Substitutions in a minibinder against a Stage 0 sporulation protein A homolog

The target was the Stage 0 sporulation protein A homolog from Carboxydothermus.

Target sequence: MQVLVADDQPGIRMLLKIILEQMGFGVHEAKNGQEAVEKALNIRPGLIIMDMRMPYKSGDEAIAEIHSFLPQTDFIVMTAYTAPEVLERIDRKKVFEVVAKPFDVEEFKMILNKYLKEKFPWKYSFV

Starting binder sequence: PSKEEQLRMLIQEVARIVNAMDTASEEEKREYLSRLRDIATFIEEELGNKQVADNIFDFLATQ

Predicted starting complex, target first:
Amino acid sequence: MQVLVADDQPGIRMLLKIILEQMGFGVHEAKNGQEAVEKALNIRPGLIIMDMRMPYKSGDEAIAEIHSFLPQTDFIVMTAYTAPEVLERIDRKKVFEVVAKPFDVEEFKMILNKYLKEKFPWKYSFV
Amino acid sequence: PSKEEQLRMLIQEVARIVNAMDTASEEEKREYLSRLRDIATFIEEELGNKQVADNIFDFLATQ
């Protein structure tokens, strides 16, 4: 499965790429929301891991745009901001999970395993 | 700690270093690059994980 990682922090992109590749995903990167939209159009990923705060185009704006042409793409959202007004902007019909930053490798792996078990229950067991 | 625990700790450290380099002085960047090379070498040679080490070496080649 192809995954797009959209985050303006290069260390976060590198961390997620390493984890995802170890789990067997094909990984693509975007450093801002506009690049995420452009790459999603070309790659048509099954899952996008999206930072909510990026320069030029925010994560919520990018999600809305991508959903308009990829209605079946799933999102996992990352945010350092858990204030109610930020969380209210997240459309939970499109977003599988919201992940607080900072997170560690084990927390992220657990979230990915949950996603795979729910999306492909006949296929995935990660224990 | 196990090899898997060491790997987990080191890739989190790599992520912190890479983010810190984004706003670092040129002198600080040189120190960070040296540390990343040491980490990548350890991951490859002592932990036997060439795939992860190569991700770090590829990053270093772009700096």
């Amino acid at each position: 499965m192809q995954v797009l990682v959209a985050d303006d922090q290069p260390g976060i992109r590198m961390l997620l790429k390493i984890i995802l590749e170890q789990m067997g995903f094909g990984v693509h990167e975007a450093k801002n929301g506009q690049e995420a939209v452009e790459k999603a159009l070309n790659i048509r990923p099954g899952l996008i891991i999206m930072d909510m705060r990026m320069p030029y185009k925010s994560g919520d704006e990018a999600i809305a745009e991508i959903h308009s042409f990829l209605p079946q793409t799933d999102f996992i959202v990352m945010t350092a901001y858990t204030a109610p007004e930020v969380l209210e902007r997240i459309d939970r019909k499109k977003v599988f999970e919201v992940v607080a930053k900072p997170f560690d490798v084990e927390e992220f792996k657990m979230i990915l395993n949950k996603y795979l078990k729910e999306k492909f229950p006949w296929k995935y067991s990660f224990v | 700690p196990s090899k898997e625990e060491q790997l987990r700790m080191l890739i989190q450290e790599v992520a912190r270093i890479v983010n810190a380099m984004d706003t670092a002085s040129e002198e600080e960047k040189r120190e960070y690059l040296s540390r990343l090379r040491d980490i990548a070498t350890f991951i490859e040679e002592e932990l036997g994980n060439k795939q992860v080490a190569d991700n770090i070496f590829d990053f270093l080649a772009t700096q």

All structures and binding outcomes here were predicted from models of the binder with its target, and none was measured.

In the first round, N55T was predicted to bind far better than the starting design. In the binder's third helix, N55 had rested against target I18 and hydrogen-bonded to target E21. Threonine kept both interactions and also reached target K17. Its hydroxyl and methyl groups probably suited a spot that is part polar and part greasy. Elsewhere, binder N19 lost its hydrogen bond to target Q9, and binder I56 left target M14. This design became the reference, the best so far and the base for further substitutions.

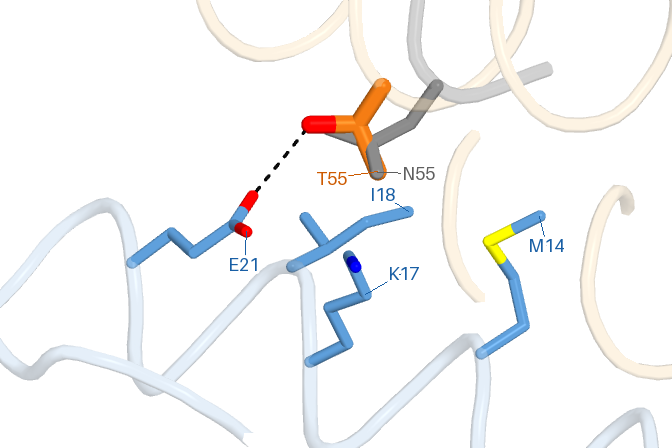
N55T beside target M14, K17, I18 and E21, with the old side chain in gray, the new one in orange and target residues in blue. Throughout, dashed lines are the polar contacts of just the one model drawn; the text counts only contacts that most of the models share.

I11T, in the first helix, gave a worse predicted binder and was dropped. Isoleucine had lain against the hydrophobic target residues L15, I18 and V105, whereas threonine reached only I18. A smaller, more polar side chain probably covered this oily patch less well.

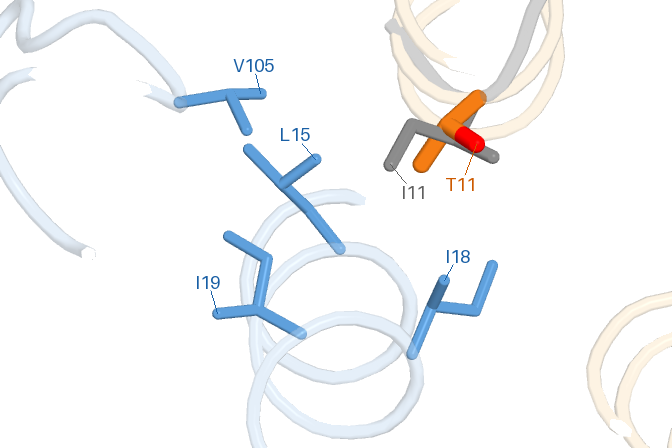
I11T with target L15, I18, I19 and V105.

Judged against the reference, A15T conferred greatly diminished binding in the model and was set aside. A15, in the first helix, had sat against target G11. The variant could not be placed reliably on the target, so its contacts are unknown. Alanine facing glycine lets two helices approach closely, and there may have been no room for a branched side chain.

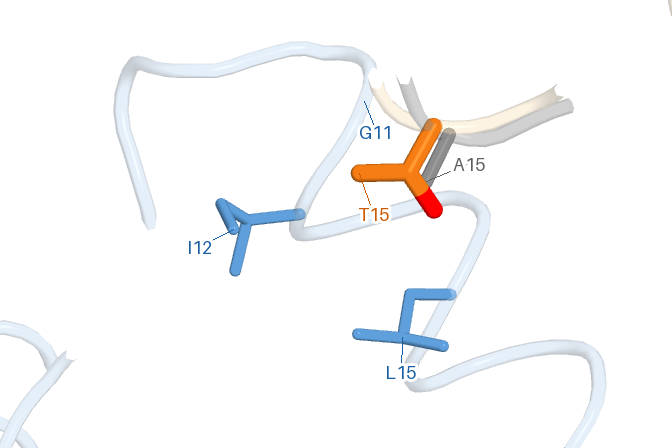
A15T with target G11, I12 and L15.

Q51R, in the binder's third helix, was expected to leave affinity about intact, so the reference stood. Glutamine had hydrogen-bonded to the backbone of target E21, while arginine lay along target E21 and Q22. Binder V18 and I56 gained contact with target M14, but binder E4 came near the like-charged target E106. These gains and losses may have balanced.

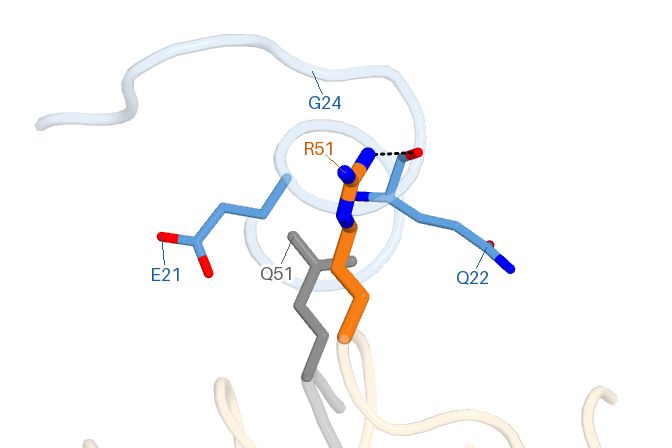
Q51R with target E21, Q22 and G24.

Following Q51H, the binder was predicted to bind much more weakly, and glutamine stayed. Histidine touched target E21 without making the backbone hydrogen bond, and binder I56 gained contact with target M14. Arginine had given up the same bond harmlessly, so the short, rigid shape of histidine was a likelier cause than the lost bond alone.

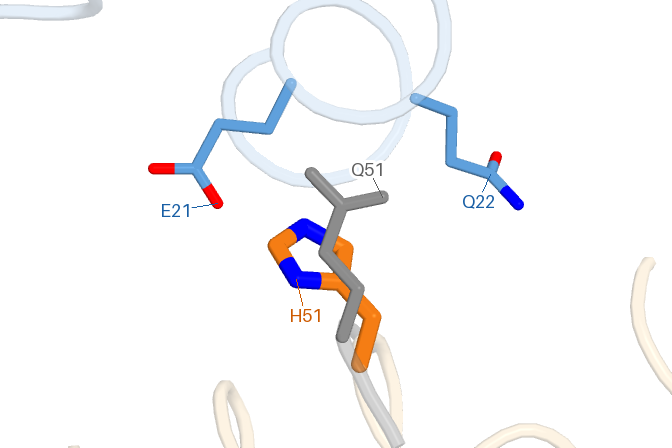
Q51H with target E21 and Q22.

Relative to the reference, S25D probably bound about the same, and it was not kept. Neither serine nor aspartate made lasting contact with the target from this binder loop, which would explain why the added charge mattered little.

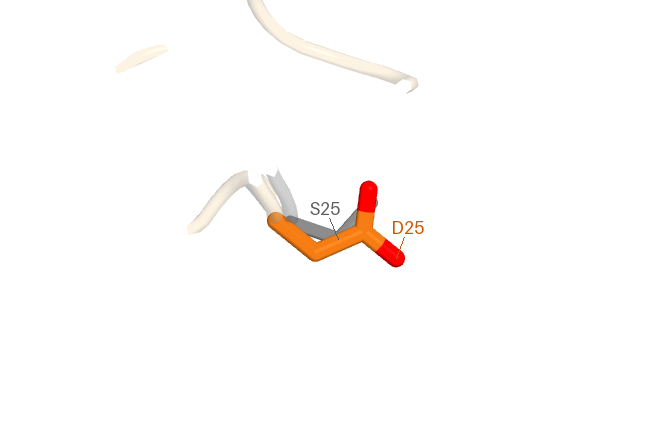
S25D, with no target residue near enough to be drawn.

R8K brought essentially no change in predicted binding and was not adopted. From the first helix, arginine had leaned on target V105 and E106. Lysine did likewise and formed a salt bridge with E106. Such bridges often add little when exposed to water, and the two long, positive side chains seemed interchangeable.

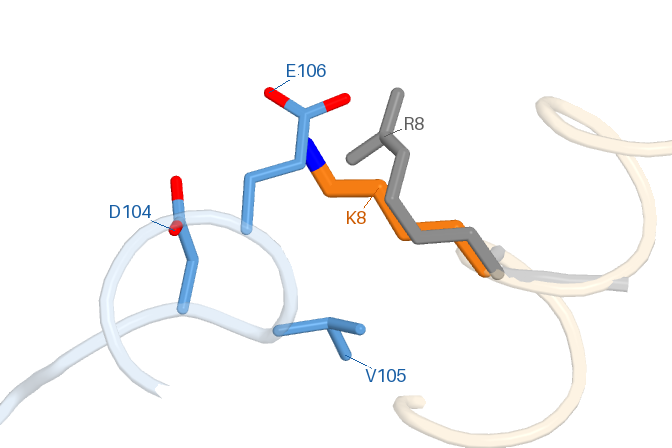
R8K with target D104, V105 and E106.

Judged against the reference, Q51N conferred diminished binding in the model and was discarded. Asparagine carries the same amide as glutamine on a chain one carbon shorter. It lost the hydrogen bond to the backbone of target E21 and found no stable replacement, which suggested that reach mattered here.

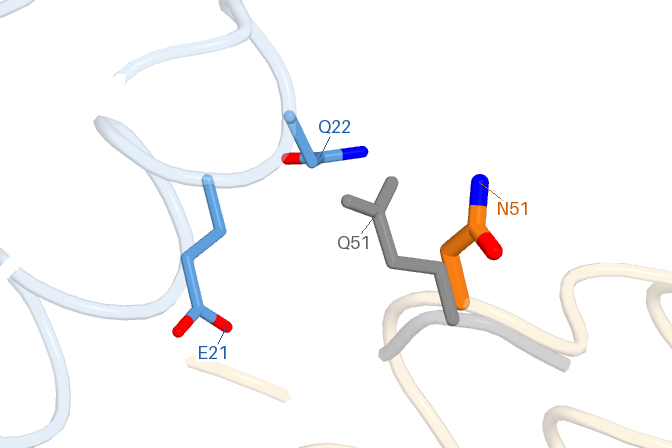
Q51N with target E21 and Q22.

I56Y, in the binder's third helix, was expected to lower affinity sharply and was not kept. Isoleucine had only grazed target I18, while tyrosine pressed against both I18 and target M14. Binder Q12 gained a hydrogen bond to target E106, and binder A15 and N19 met target L15 and P102, respectively. However, binder R8 lost target V105 and E106, and binder I11 lost target L15. The bulky ring may have shifted the binder into a poorer overall fit despite the new contacts.

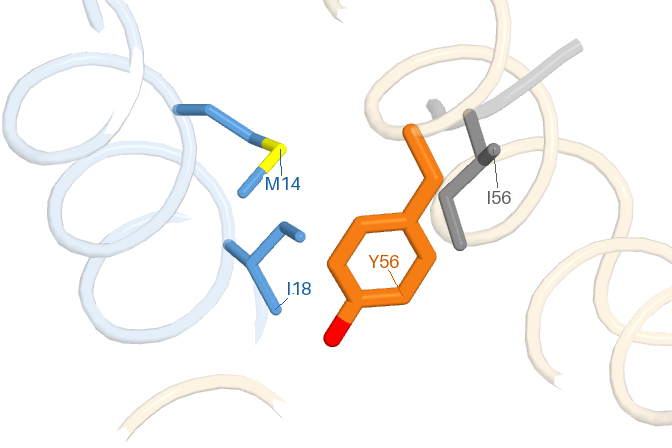
I56Y with target M14 and I18.

Following N49D, the binder was predicted to bind more weakly, so the reference was unchanged. Both residues merely brushed target Q22 from the loop before the binder's third helix, and binder N19 regained its hydrogen bond to target Q9. The contacts did not explain the decline.

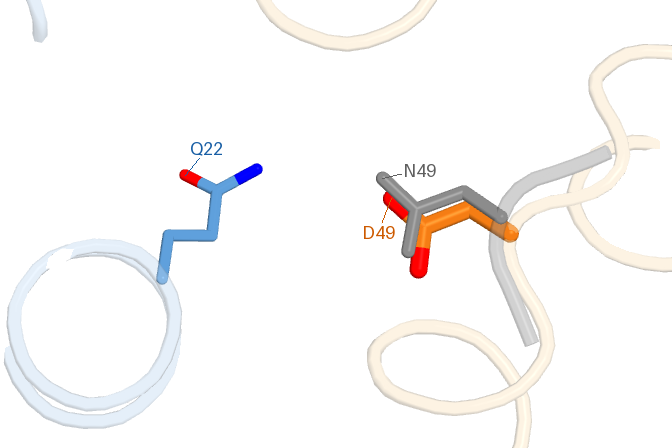
N49D with target Q22.

Relative to the reference, F59Y probably bound about equally well, and phenylalanine was retained. Either ring lay against target M14 from the third helix, as aromatic rings often do with methionine. The added hydroxyl found no partner on the target, and binder E4 moved near the like-charged target E106 without evident cost.

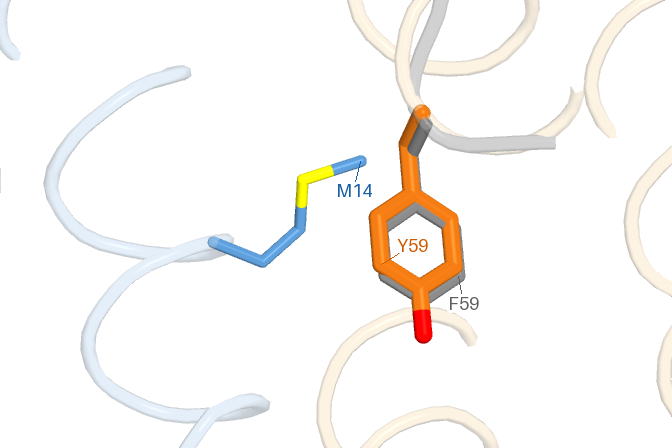
F59Y with target M14.

Q51Y gave a far worse predicted binder and was dropped. Tyrosine touched and hydrogen-bonded to target E21, in place of glutamine's bond to the backbone. Binder Q12 gained contact with target D104, and binder N19 bonded to target Q9. Closer by, binder V52 lost target Q22, and binder T55 lost both target K17 and its hydrogen bond to E21. As with histidine, a rigid ring seemed to fit poorly, here at its neighbors' expense.

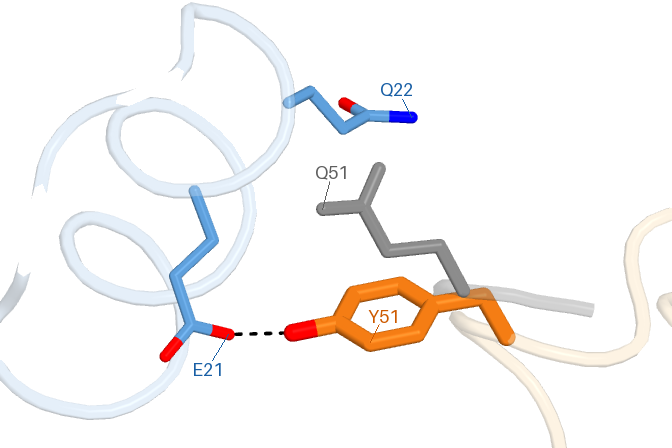
Q51Y with target E21 and Q22.

Judged against the reference, V14T conferred no real change in modeled binding and was not carried forward. Valine, in the first helix, had only skimmed target M14. The similarly shaped threonine sat more firmly against it, while binder I11 lost target L15, perhaps an even trade.

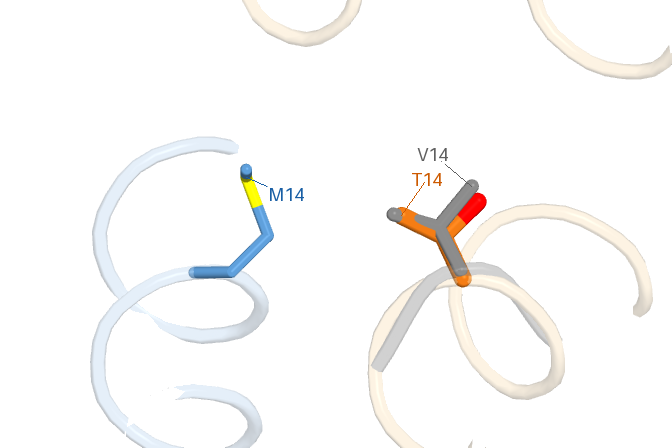
V14T with target M14.

Q51S in the binder was expected to lower affinity and was set aside. Serine lost the hydrogen bond to the backbone of target E21 and had no steady hold on the target. Binder I56 gained target M14, and binder E4 approached the like-charged target E106. Like asparagine, serine was probably too short. Only arginine, long and flexible like glutamine, had been tolerated here.

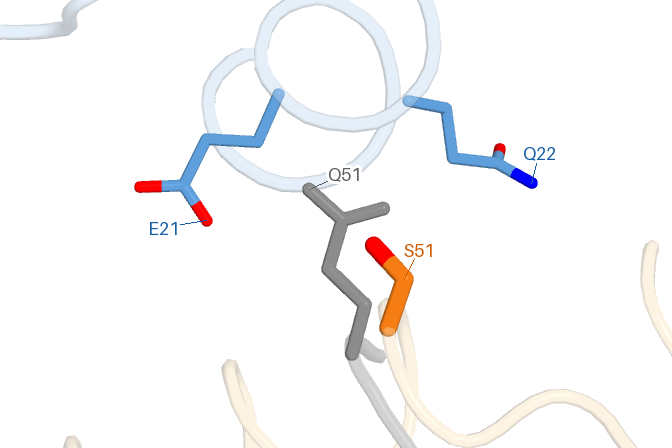
Q51S with target E21 and Q22.

Following E4D, the binder was predicted to bind about as strongly as before, and the reference stood. Near the start of the first helix, glutamate had formed a salt bridge with target K109. The shorter aspartate made no lasting contact, which implied that this peripheral bridge contributed little.

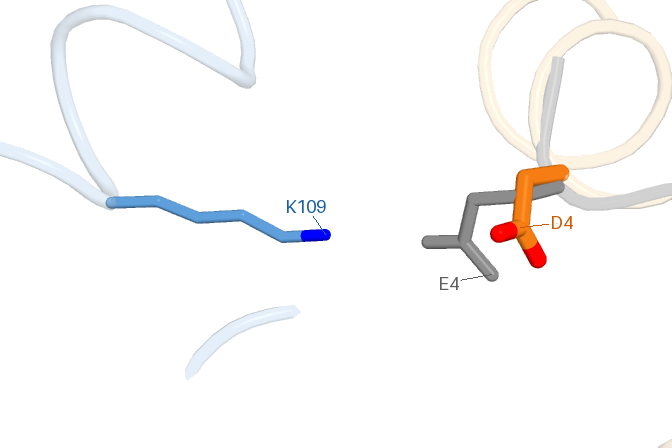
E4D with target K109.

Relative to the reference, I11P probably bound far worse, and it was discarded. Like threonine, proline kept target I18 but lost target L15 and V105. Binder R8 also lost V105, while binder N19 gained a hydrogen bond to target Q9. Proline lacks the backbone hydrogen that helical bonding requires, so distortion of the first helix may have compounded the poorer hydrophobic coverage.

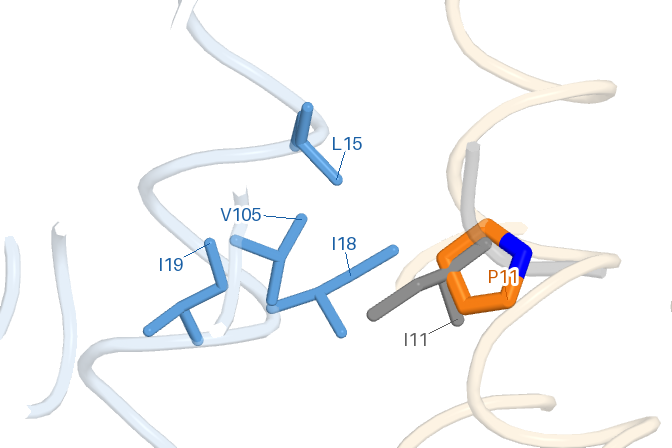
I11P with target L15, I18, I19 and V105.

D22F gave a far better predicted binder and became the new reference. At the far end of the first helix, aspartate had rested against target P10, whereas phenylalanine settled against target Q9 and I12. Replacing a charge with a large nonpolar ring probably suited the hydrophobic surface around I12. Contacts shifted elsewhere too, with binder A15, N19 and T55 gaining target L15, P102 and M14, respectively. Binder R8 lost its hold on target V105 and E106, and binder I11 lost target L15. I56Y had caused many of the same shifts with the opposite outcome, which pointed to the ring's own contacts as the source of the gain.

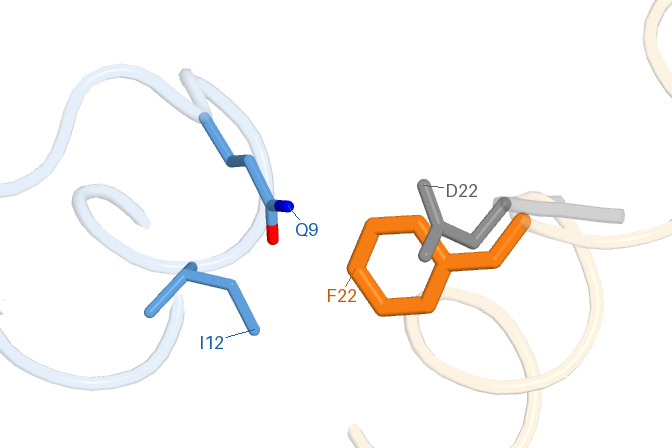
D22F with target Q9 and I12, the old binder laid onto the new pose.

Judged against this new reference, R8K again conferred no appreciable change in predicted binding, and arginine stayed. Both side chains now made only glancing contact with target E106, consistent with a position at the margin of the interface.

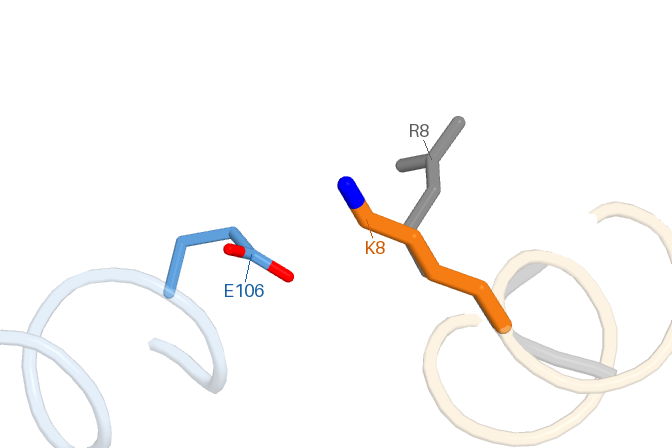
R8K with target E106.

N19F in the binder was expected to raise affinity, and it was kept. Asparagine, about one helical turn from binder F22, had touched only target P102. Phenylalanine kept that contact and extended to target I12, L15 and F103, while binder R8 regained target E106. The ring probably filled a hydrophobic hollow between the target's helix and its neighboring loop, which the small polar amide had left largely empty.

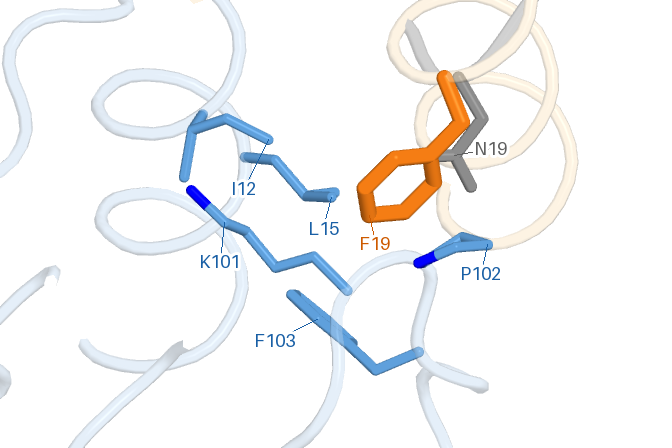
N19F with target I12, L15, K101, P102 and F103.

The best design overall carried N55T, D22F and N19F. It was predicted to bind far better than the starting design, and its interface was modeled with confidence.

Final binder sequence: PSKEEQLRMLIQEVARIVFAMFTASEEEKREYLSRLRDIATFIEEELGNKQVADTIFDFLATQ

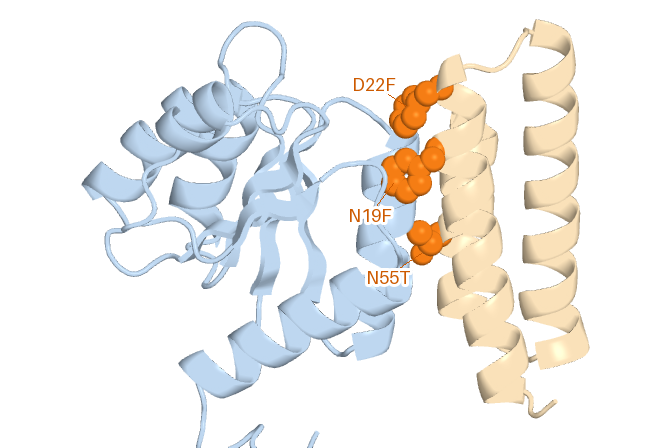
The whole final complex, with the target in pale blue, the binder in pale orange and the side chains that differ from the start as orange spheres.

The predictions favored a binder that covered the target's largely hydrophobic surface from P10 to I18, together with the loop bearing P102 and F103. On the binder's first helix, this meant phenylalanine at 22, against target Q9 and I12, and at 19, against target I12, L15, P102 and F103, though F19 was tested only with F22 present. It also meant a small alanine at 15 and a hydrophobic isoleucine at 11, which ended up against target L15 and I18, respectively. Binder V18 covered target G11 and I12.

On the third helix, the models favored threonine at 55, against target M14, K17 and I18, and a long, flexible glutamine or arginine at 51, beside target E21. Binder V52 and I56 added nonpolar cover for target I18, and either phenylalanine or tyrosine served at 59, over target M14. Conservative substitutions at binder positions 4, 8 and 14, and an added charge at 25, made little predicted difference.

The predictions argued against threonine or proline at binder position 11, threonine at 15, aspartate at 49, short side chains or rings at 51, and tyrosine at 56. Aromatic rings were favored where the target appeared to offer open hydrophobic surface, and disfavored where they seemed to disturb a fit already in place.